The target was the iron donor protein CyaY from Pajaroellobacter abortibovis, and the binder was a 122-residue nanobody. No assay was performed; all structures and effects on binding were predicted by a model.

Target sequence: MGRDMESIIYDRRVEDVFRRLDKGLEKVDCSLVDYNREEDVVKMTFRNGKQCVLNTRRAASQIWLAARAKGWHFSYDEASGQWIDGKHGRMELFSTIASIVQEESGLVLQWGE

Starting nanobody: QVQLVESGGGLVQAGGSLRLSCAASGRISSNTWTGWFRQAPGKERDIVAAIFNSGRGTYYADSVKGRFTISRDNAKNTVYLQMNSLKPEDTAVYYCNATRRGEEDGERYTSWGQGTQVTVSS

Backbone model:
């Protein structure tokens, strides 16, 4: 038997997140945001040397984000169809990343699709 | 652990419809995904559609979106897969699955049905 249903659904939703990140960042000037994606890690390095790092956490069905000496733990919210971190007032994943990128680089990201 | 029994498979012409049922032997707890995988000859088993027991969550594989609809009747402990506009590529054994998250991270409780054959002729 293959992986369980929740793990498969999680992986497919994570693939969608990575596709959207790739698309939003693929044409950004790398001197402003140096975007590097490996298996289950996305790393954005800004000109000032600060980083924003996204990791997958399959066991918890979460996406974790670290920046500004803070960490977010996003879970998929079935009602909204969004990745939400309730610890920080229900912040949404893509808006949180956009806020960090704007603060650190001045770039205003547009999330396609 | 619940027992799952699929029914509703059969032979149908392309463009036709079938409805699969997955009856559970007992109550499905909250925080459980219930749905179907399918396995075509020579291929690995892959997810088709799933419905979450609480909330409004559904999931569909891209290949079936717009053609298949998953639904639940809690009074009957049964999940249905309505399959419309069937294609020869949908030919497979369809397996019902229920997966509940345990209390600890990574802990899963999974039940499988024995499968029902769906054959779509051109």
């Amino acid at each position: 038997m293959g992986r369980d249903m929740e793990s498969i659904i999680y992986d497919r939703r994570v693939e969608d997140v990575f596709r959207r990140l790739d698309k939003g960042l693929e044409k950004v000037d790398c001197s402003l945001v140096d975007y590097n994606r490996e298996e289950d890690v996305v790393k954005m390095t800004f000109r000032n040397g600060k980083q924003c790092v996204l990791n997958t956490r399959r066991a918890a069905s979460q996406i974790w984000l670290a920046a500004r000496a803070k960490g977010w733990h996003f879970s998929y919210d079935e009602a909204s169809g969004q990745w939400i971190d309730g610890k920080h007032g229900r912040m949404e994943l893509f808006s949180t990343i956009a806020s960090i990128v704007q603060e650190e680089s001045g770039l205003v990201l547009q999330w396609g699709e | 652990q619940v027992q799952l029994v699929e029914s509703g498979g059969g032979l149908v012409q392309a463009g036709g419809s079938l409805r699969l049922s997955c009856a559970a032997s007992g109550r499905i707890s909250s925080n459980t995904w219930t749905g179907w995988f399918r396995q075509a000859p020579g291929k690995e088993r892959d997810i088709v559609a799933a419905i979450f027991n609480s909330g409004r969550g559904t999931y569909y594989a891209d290949s079936v979106k717009g053609r298949f609809t998953i639904s639940r009747d809690n009074a009957k402990n049964t999940v249905y897969l309505q399959m419309n506009s069937l294609k020869p590529e949908d030919t497979a054994v369809y397996y019902c699955n229920a997966t509940r998250r345990g209390e600890e991270d990574g802990e899963r409780y999974t039940s499988w049905g024995q499968g029902t054959q769906v054959t779509v002729s051109s």

Residues are numbered sequentially along each chain, without an antibody numbering scheme. The site centred on a helix near the target's N-terminus, where hydrophobic M5, I8 and I9 lay among charged E6, R12 and R13, with M1, D4 and E78 in nearby loops. The starting nanobody covered it with all three complementarity-determining regions (CDRs) and with framework residues, including F37 and I47. All mutations were in the binder, and each round began from, and was compared with, the best design so far.

## Round 1: G35S

Binder G35, in CDR1, made only glancing contact with target M5. G35S probably left the binder binding much less tightly, and it was discarded. No reliable complex was obtained. Glycine has no side chain, so even a small polar addition may have crowded the space beside the methionine.

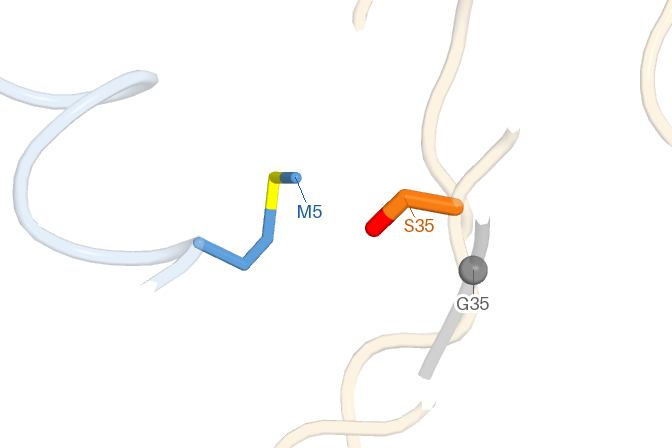
G35S beside target M5, with the old side chain in gray, the new one in orange and the target's residues in blue. These views use one predicted model apiece and draw its polar contacts as dashes; only those that persist from model to model count as bonds in the text.

## Round 2: T99F+R108E

In CDR3, T99 rested against target D4, while R108 formed salt bridges with target D4 and E6 and a hydrogen bond to S61. Calculations indicated that T99F+R108E strongly disfavored complex formation, and the pair was dropped. The binder could not be placed with confidence. A glutamate facing two carboxylates would be repelled, although the bulky phenylalanine may also have interfered.

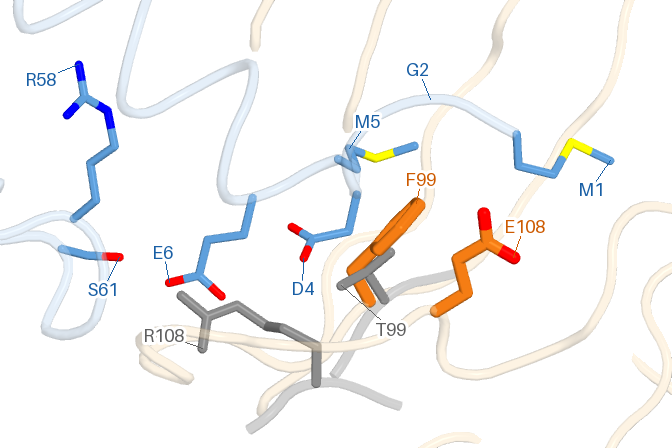
T99F+R108E laid onto the earlier design's pose, near target D4, E6 and S61.

## Round 3: F52I+G102D+R108K

Neither F52 in CDR2 nor G102 in CDR3 touched the target consistently, whereas R108 bridged target D4 and E6. Following F52I+G102D+R108K, predicted binding was enhanced, and all three were carried forward.

I52 now lay against target E78, K108 kept both salt bridges, and D102 made no lasting contact. The hydrogen bond to target S61 disappeared, as did binder T99's contact with D4 and binder G106's backbone bond to A59. Lysine apparently supplied the charge that the acidic pair needed, but the gain could not be assigned to one mutation.

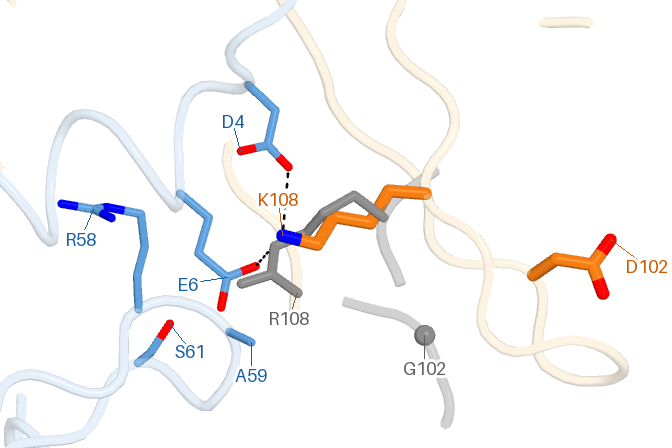
R108K and G102D with target D4, E6, R58, A59 and S61.

## Round 4: Y59Q

The ring of Y59, in CDR2, lay against target I9 and R12. With Y59Q, the best design so far was predicted to remain by far the better binder. The variant had no dependable pose. A flexible, polar glutamine probably could not replace a flat ring against the isoleucine and the arginine's long side chain.

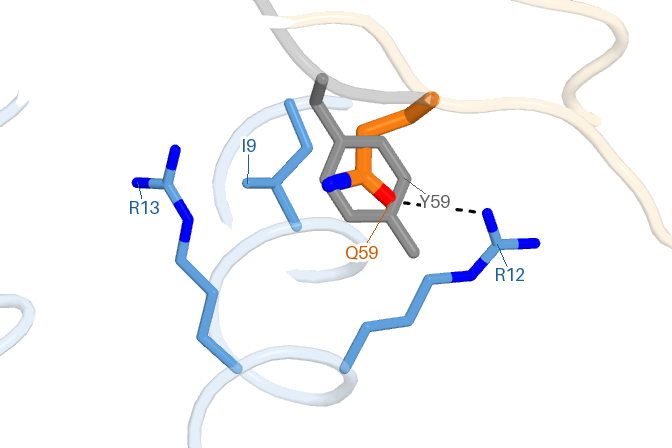
Y59Q with target I9, R12 and R13.

## Round 5: W33N+G35S

W33, in CDR1, spanned target M5, E6, I9 and E78, and G35 grazed M5. Against the best design so far, W33N+G35S likely lost on binding by a wide margin and was set aside. No convincing complex emerged. Asparagine offers far less surface than tryptophan, but G35S alone had been similarly damaging, so the cost of W33N was unresolved.

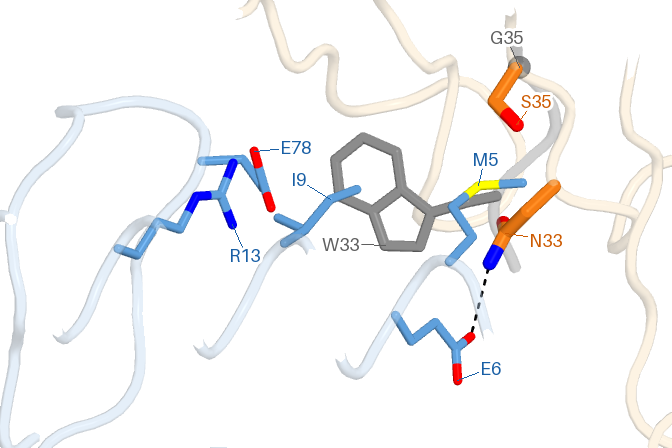
W33N+G35S with target M5, E6, I9, R13 and E78.

## Round 6: W33M+A50Q

A50, in CDR2, sat against target M5, one of the four residues covered by W33. Under W33M+A50Q, modelled binding was far worse, and neither mutation was kept.

The pose shifted: M33 reached only target M5 and E6, and Q50 still touched M5. Binder N31 and R56 gained contacts with target E78, and R101 with E6, but the framework lost contacts with target M1 and I8 and its salt bridge to R12. The longer glutamine may have pushed the framework away, although it was not tested alone.

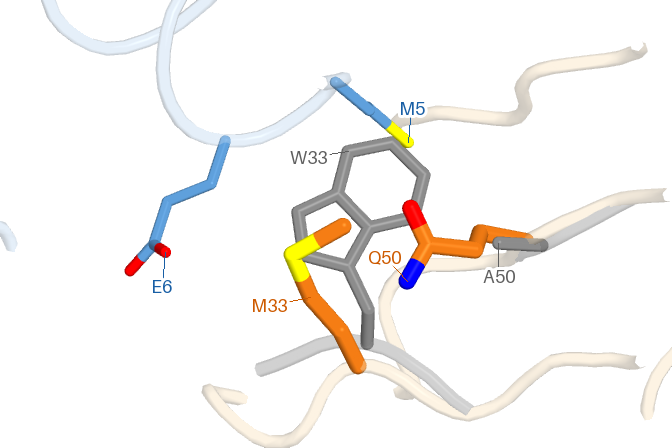
W33M+A50Q near target M5 and E6, with the old binder laid onto the new pose.

## Round 7: G35N+T58N+Y59K

G35 lightly touched target M5, T58 in CDR2 brushed target R13 and E78, and Y59 covered I9 and R12. G35N+T58N+Y59K probably left the binder holding the target far less tightly, and it was not retained. Its placement was uncertain. Crowding at binder position 35 and a lysine in place of the ring, near two target arginines, were both plausible causes.

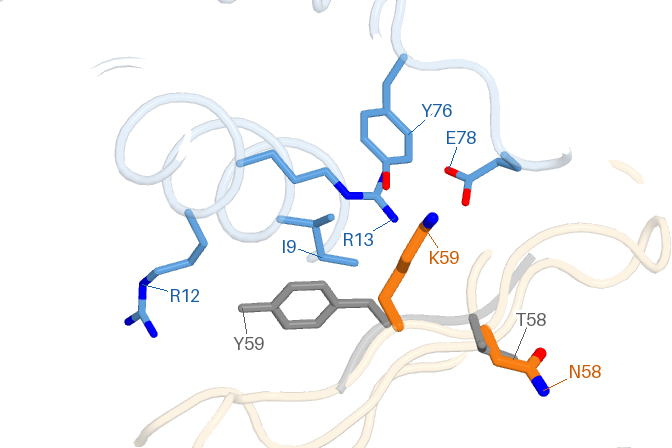
T58N and Y59K laid onto the earlier design's pose, near target I9, R12, R13 and E78.

## Round 8: G35D+G57A+T58S

All three original residues made marginal contacts: G35 with target M5, G57 with target E78, and T58 with R13 and E78. Calculations indicated that G35D+G57A+T58S heavily disfavored the complex, and the set was discarded. No trustworthy pose was found. Burying an aspartate beside a methionine would be costly, consistent with the other substitutions of G35, though the CDR2 mutations may have contributed.

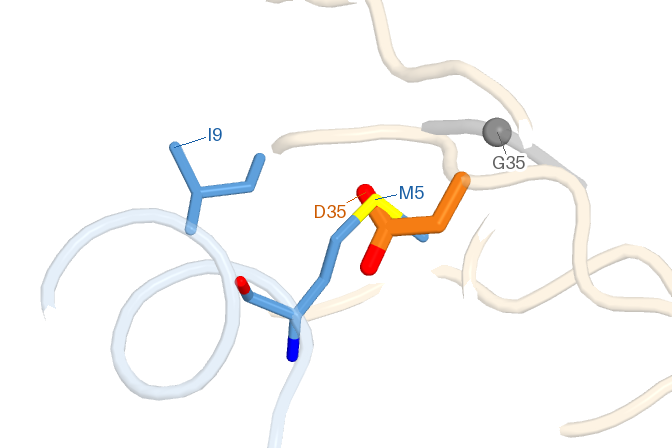
G35D laid onto the earlier design's pose, near target M5 and I9.

## Round 9: W33A+R101H+T110V

W33 covered target M5, E6, I9 and E78. In CDR3, R101 no longer had a stable contact, and T110 just reached target D4. Following W33A+R101H+T110V, predicted binding was reduced, and the mutations were dropped.

A33 only skimmed target M5 and E6, and neither H101 nor V110 engaged the target steadily. Binder I52 traded target E78 for I9, while K108 settled against D4 but lost its salt bridge to E6. Removal of the large indole ring was the likeliest cause, though not an isolated one.

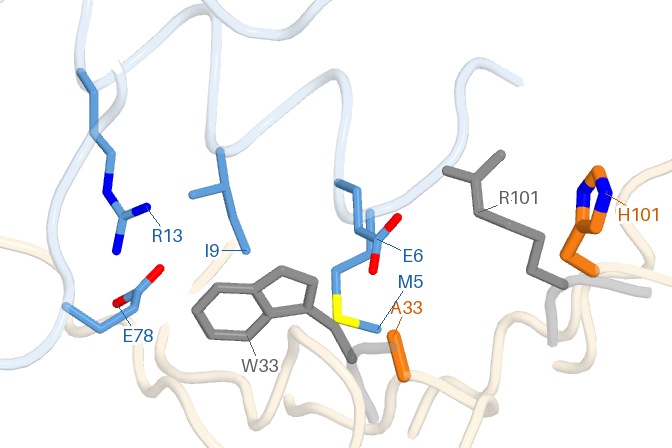
W33A and R101H with target M5, E6, I9, R13 and E78.

## Round 10: T34M+I52L+G57S

T34, in CDR1, grazed target M5, while I52 rested on target E78 and G57 brushed it. With T34M+I52L+G57S, the best design so far was expected to remain much the stronger binder. The variant could not be positioned reliably, and the earlier contacts did not explain so large a loss.

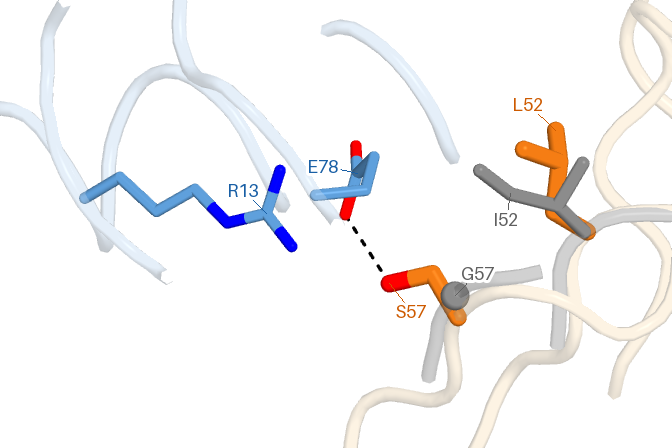
I52L and G57S with target R13 and E78.

## Round 11: T34V+Y59I+N97F

T34 touched target M5 lightly and N97, in CDR3, more fully, while Y59 lay on target I9 and R12. Against the best design so far, T34V+Y59I+N97F likely lost heavily on binding and was abandoned. No credible complex resulted. Although all three replacements were hydrophobic, phenylalanine may have overfilled the space around M5, and branched isoleucine may have substituted poorly for a ring.

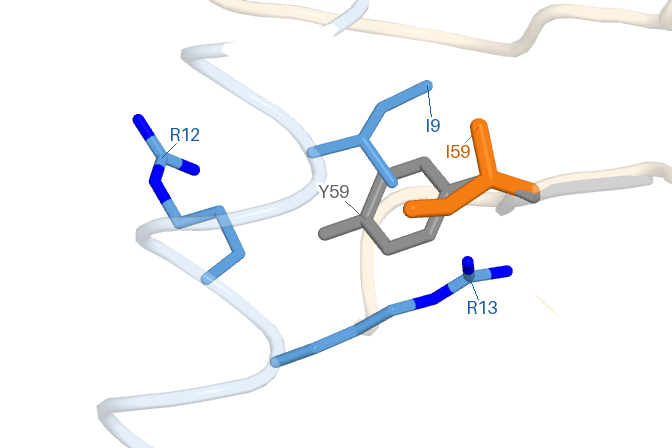
Y59I laid onto the earlier design's pose, near target I9, R12 and R13.

## Round 12: I52T

Binder I52 lay against target E78. Under I52T, predicted binding was essentially unaffected, and isoleucine was retained. T52 made no persistent contact, while binder T99 regained its contact with target D4. Either the contact with E78 contributed little or the regained one compensated for it.

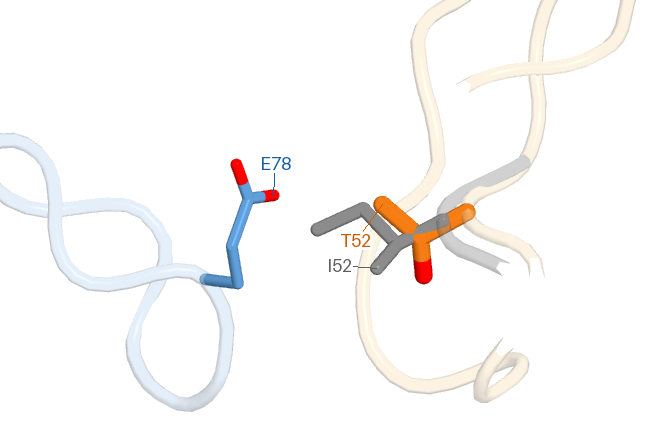
I52T beside target E78.

## Round 13: A50V+N97G

Binder A50 and N97 both bore on target M5. A50V+N97G probably left the binder attached much less tightly, and it was not adopted. The binder took a different pose, in which V50 still met M5 but G97 made no regular contact. Adding bulk on one side of the methionine and removing it on another may have spoiled a close fit.

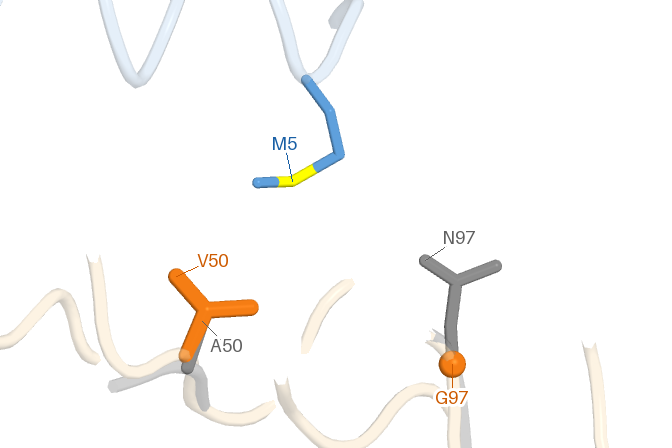
A50V+N97G near target M5, with the old binder laid onto the new pose.

## Round 14: T110N

Binder T110 made only slight contact with target D4. Calculations indicated that T110N was roughly neutral toward complex formation, so it was not carried forward. N110 brushed target G2, R3 and D4. A polar amide suited this charged edge, but such light contacts apparently added little.

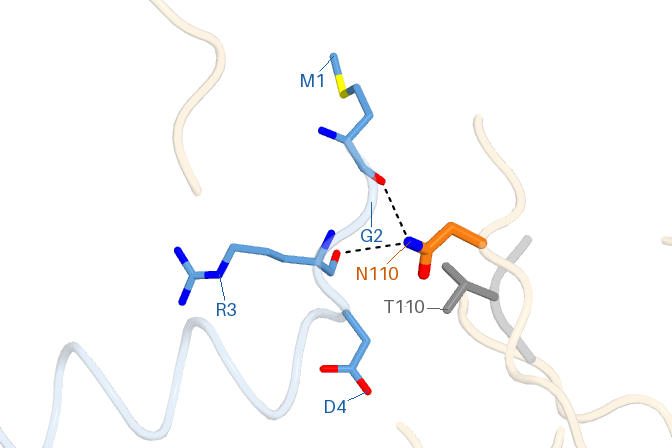
T110N with target M1, G2, R3 and D4.

## Round 15: W33Y+T99L+T110H

W33 spanned target M5, E6, I9 and E78, whereas T99 and T110 each grazed target D4. Following W33Y+T99L+T110H, predicted binding was greatly reduced, and the set was dropped. The pose was unresolved. The smaller ring may have covered the helix less well, and, as in round 2, a larger hydrophobic residue at binder position 99 may have been ill-suited to the neighboring aspartate.

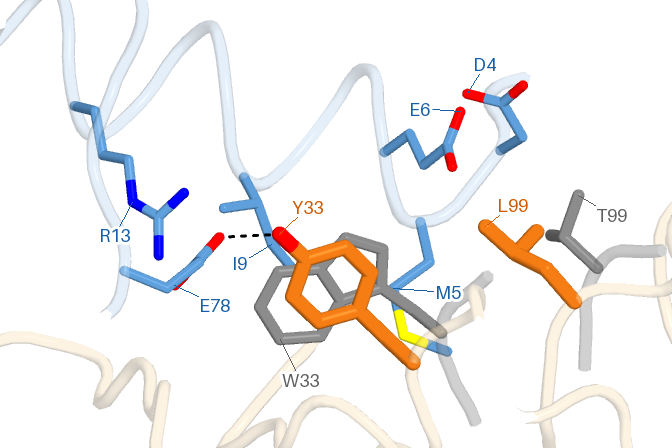
W33Y and T99L with target D4, M5, E6, I9, R13 and E78.

## Round 16: Y59F

Y59 rested on target I9 and R12, and Y59F removed only its hydroxyl group. The variant was predicted to outperform the best design so far and replaced it.

F59 preserved both contacts, and binder D62 gained a salt bridge with target R19. Together with the glutamine, lysine and isoleucine variants, this suggested that the aromatic ring mattered and the hydroxyl was dispensable. Its removal may have let CDR2 settle more favorably along the helix.

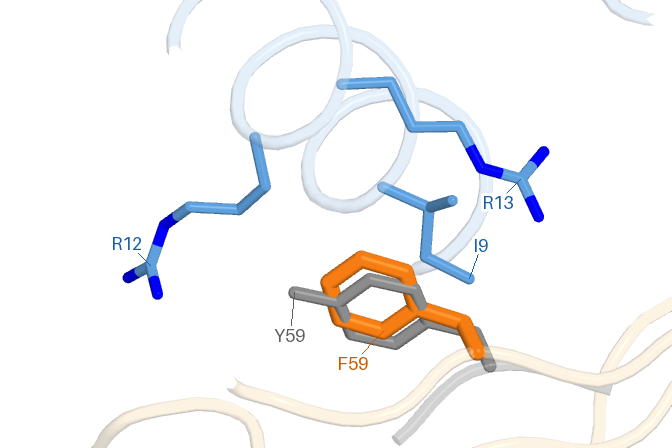
Y59F with target I9, R12 and R13.

## Round 17: R56A+T110N

R56, in CDR2, only skimmed target E78, and T110 by now had no consistent contact. Against the best design so far, R56A+T110N likely won on binding, and both mutations were kept.

A56 still grazed target E78, and N110 lightly touched target M1, R3 and D4. The earlier neutrality of T110N pointed toward R56A, but that test preceded Y59F, so the attribution was tentative. These faint contacts did not explain the gain.

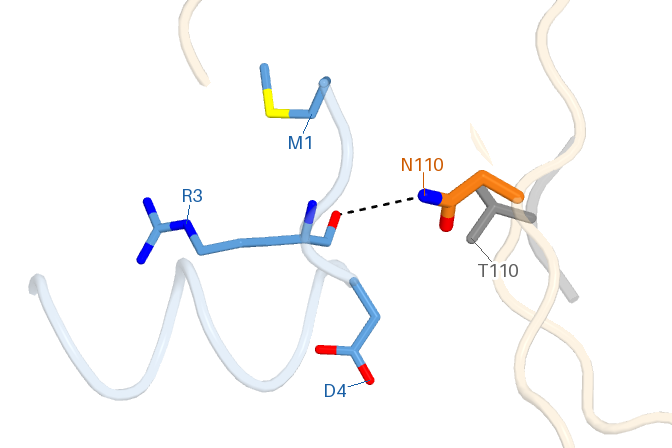
T110N with target M1, R3 and D4.

## Round 18: A50H

The methyl group of binder A50 sat against target M5. Under A50H, computed binding was much worse, and alanine was retained. No well-defined complex was obtained. As with glutamine and valine, the larger side chain probably did not fit, and this time the position had been mutated alone.

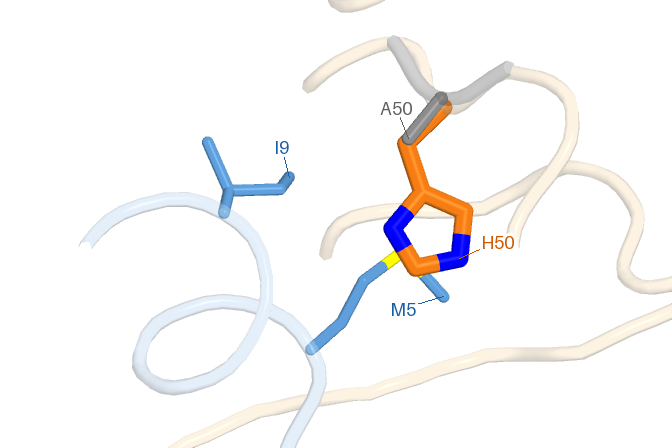
A50H laid onto the earlier design's pose, near target M5 and I9.

## Round 19: W33M+I52T

W33 covered target M5, E6, I9 and E78, and I52 also touched E78. W33M+I52T probably left the binder binding less tightly, and it was discarded.

M33 retained only target M5 and I9, T52 had no steady partner, and binder W112 lost target M1. Because I52T had been neutral in an earlier design, loss of the broad indole was the likelier cause, although the pair also removed both side chains' contacts with E78.

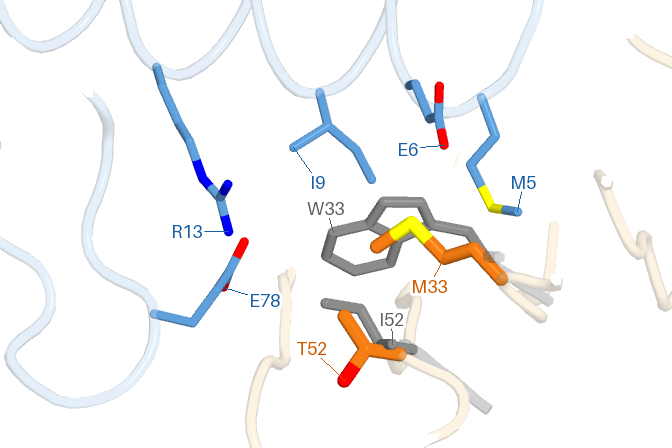
W33M+I52T with target M5, E6, I9, R13 and E78.

## Final design and requirements of the site

The best design overall came from round 17 and carried F52I+R56A+Y59F+G102D+R108K+T110N. It was predicted to bind far better than the starting nanobody, with moderate confidence in the modelled interface.

Final nanobody: QVQLVESGGGLVQAGGSLRLSCAASGRISSNTWTGWFRQAPGKERDIVAAIINSGAGTFYADSVKGRFTISRDNAKNTVYLQMNSLKPEDTAVYYCNATRRDEEDGEKYNSWGQGTQVTVSS

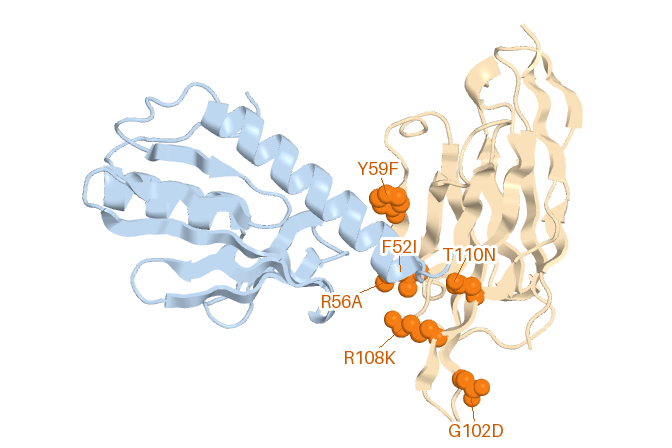
The final complex, with the target in pale blue, the binder in pale orange and side chains that differ from the start as orange spheres.

The predictions favored a close, largely hydrophobic fit around target M5, I8 and I9, formed by binder W33, F37, I47, A50 and N97. Tryptophan gave the broadest coverage at binder position 33, and every variant that replaced it fared worse, though always alongside other mutations. Binder positions 35 and 50 favored the very small glycine and alanine. Position 59 favored an aromatic ring against target I9 and R12, preferably phenylalanine.

Around this core, the predictions favored a positive side chain at binder position 108, facing target D4 and E6. The final model also had a salt bridge from binder D46 to target R12, a backbone hydrogen bond from binder T58 to target R13, and binder R45 and W112 against target M1; of these, only T58 was mutated. Binder positions 52 and 110 tolerated some variation.

The predictions argued against adding bulk beside target M5 or removing the rings at binder positions 33 and 59. On evidence from combined mutations only, they also disfavored a negative charge at position 108 and large hydrophobic residues at position 99.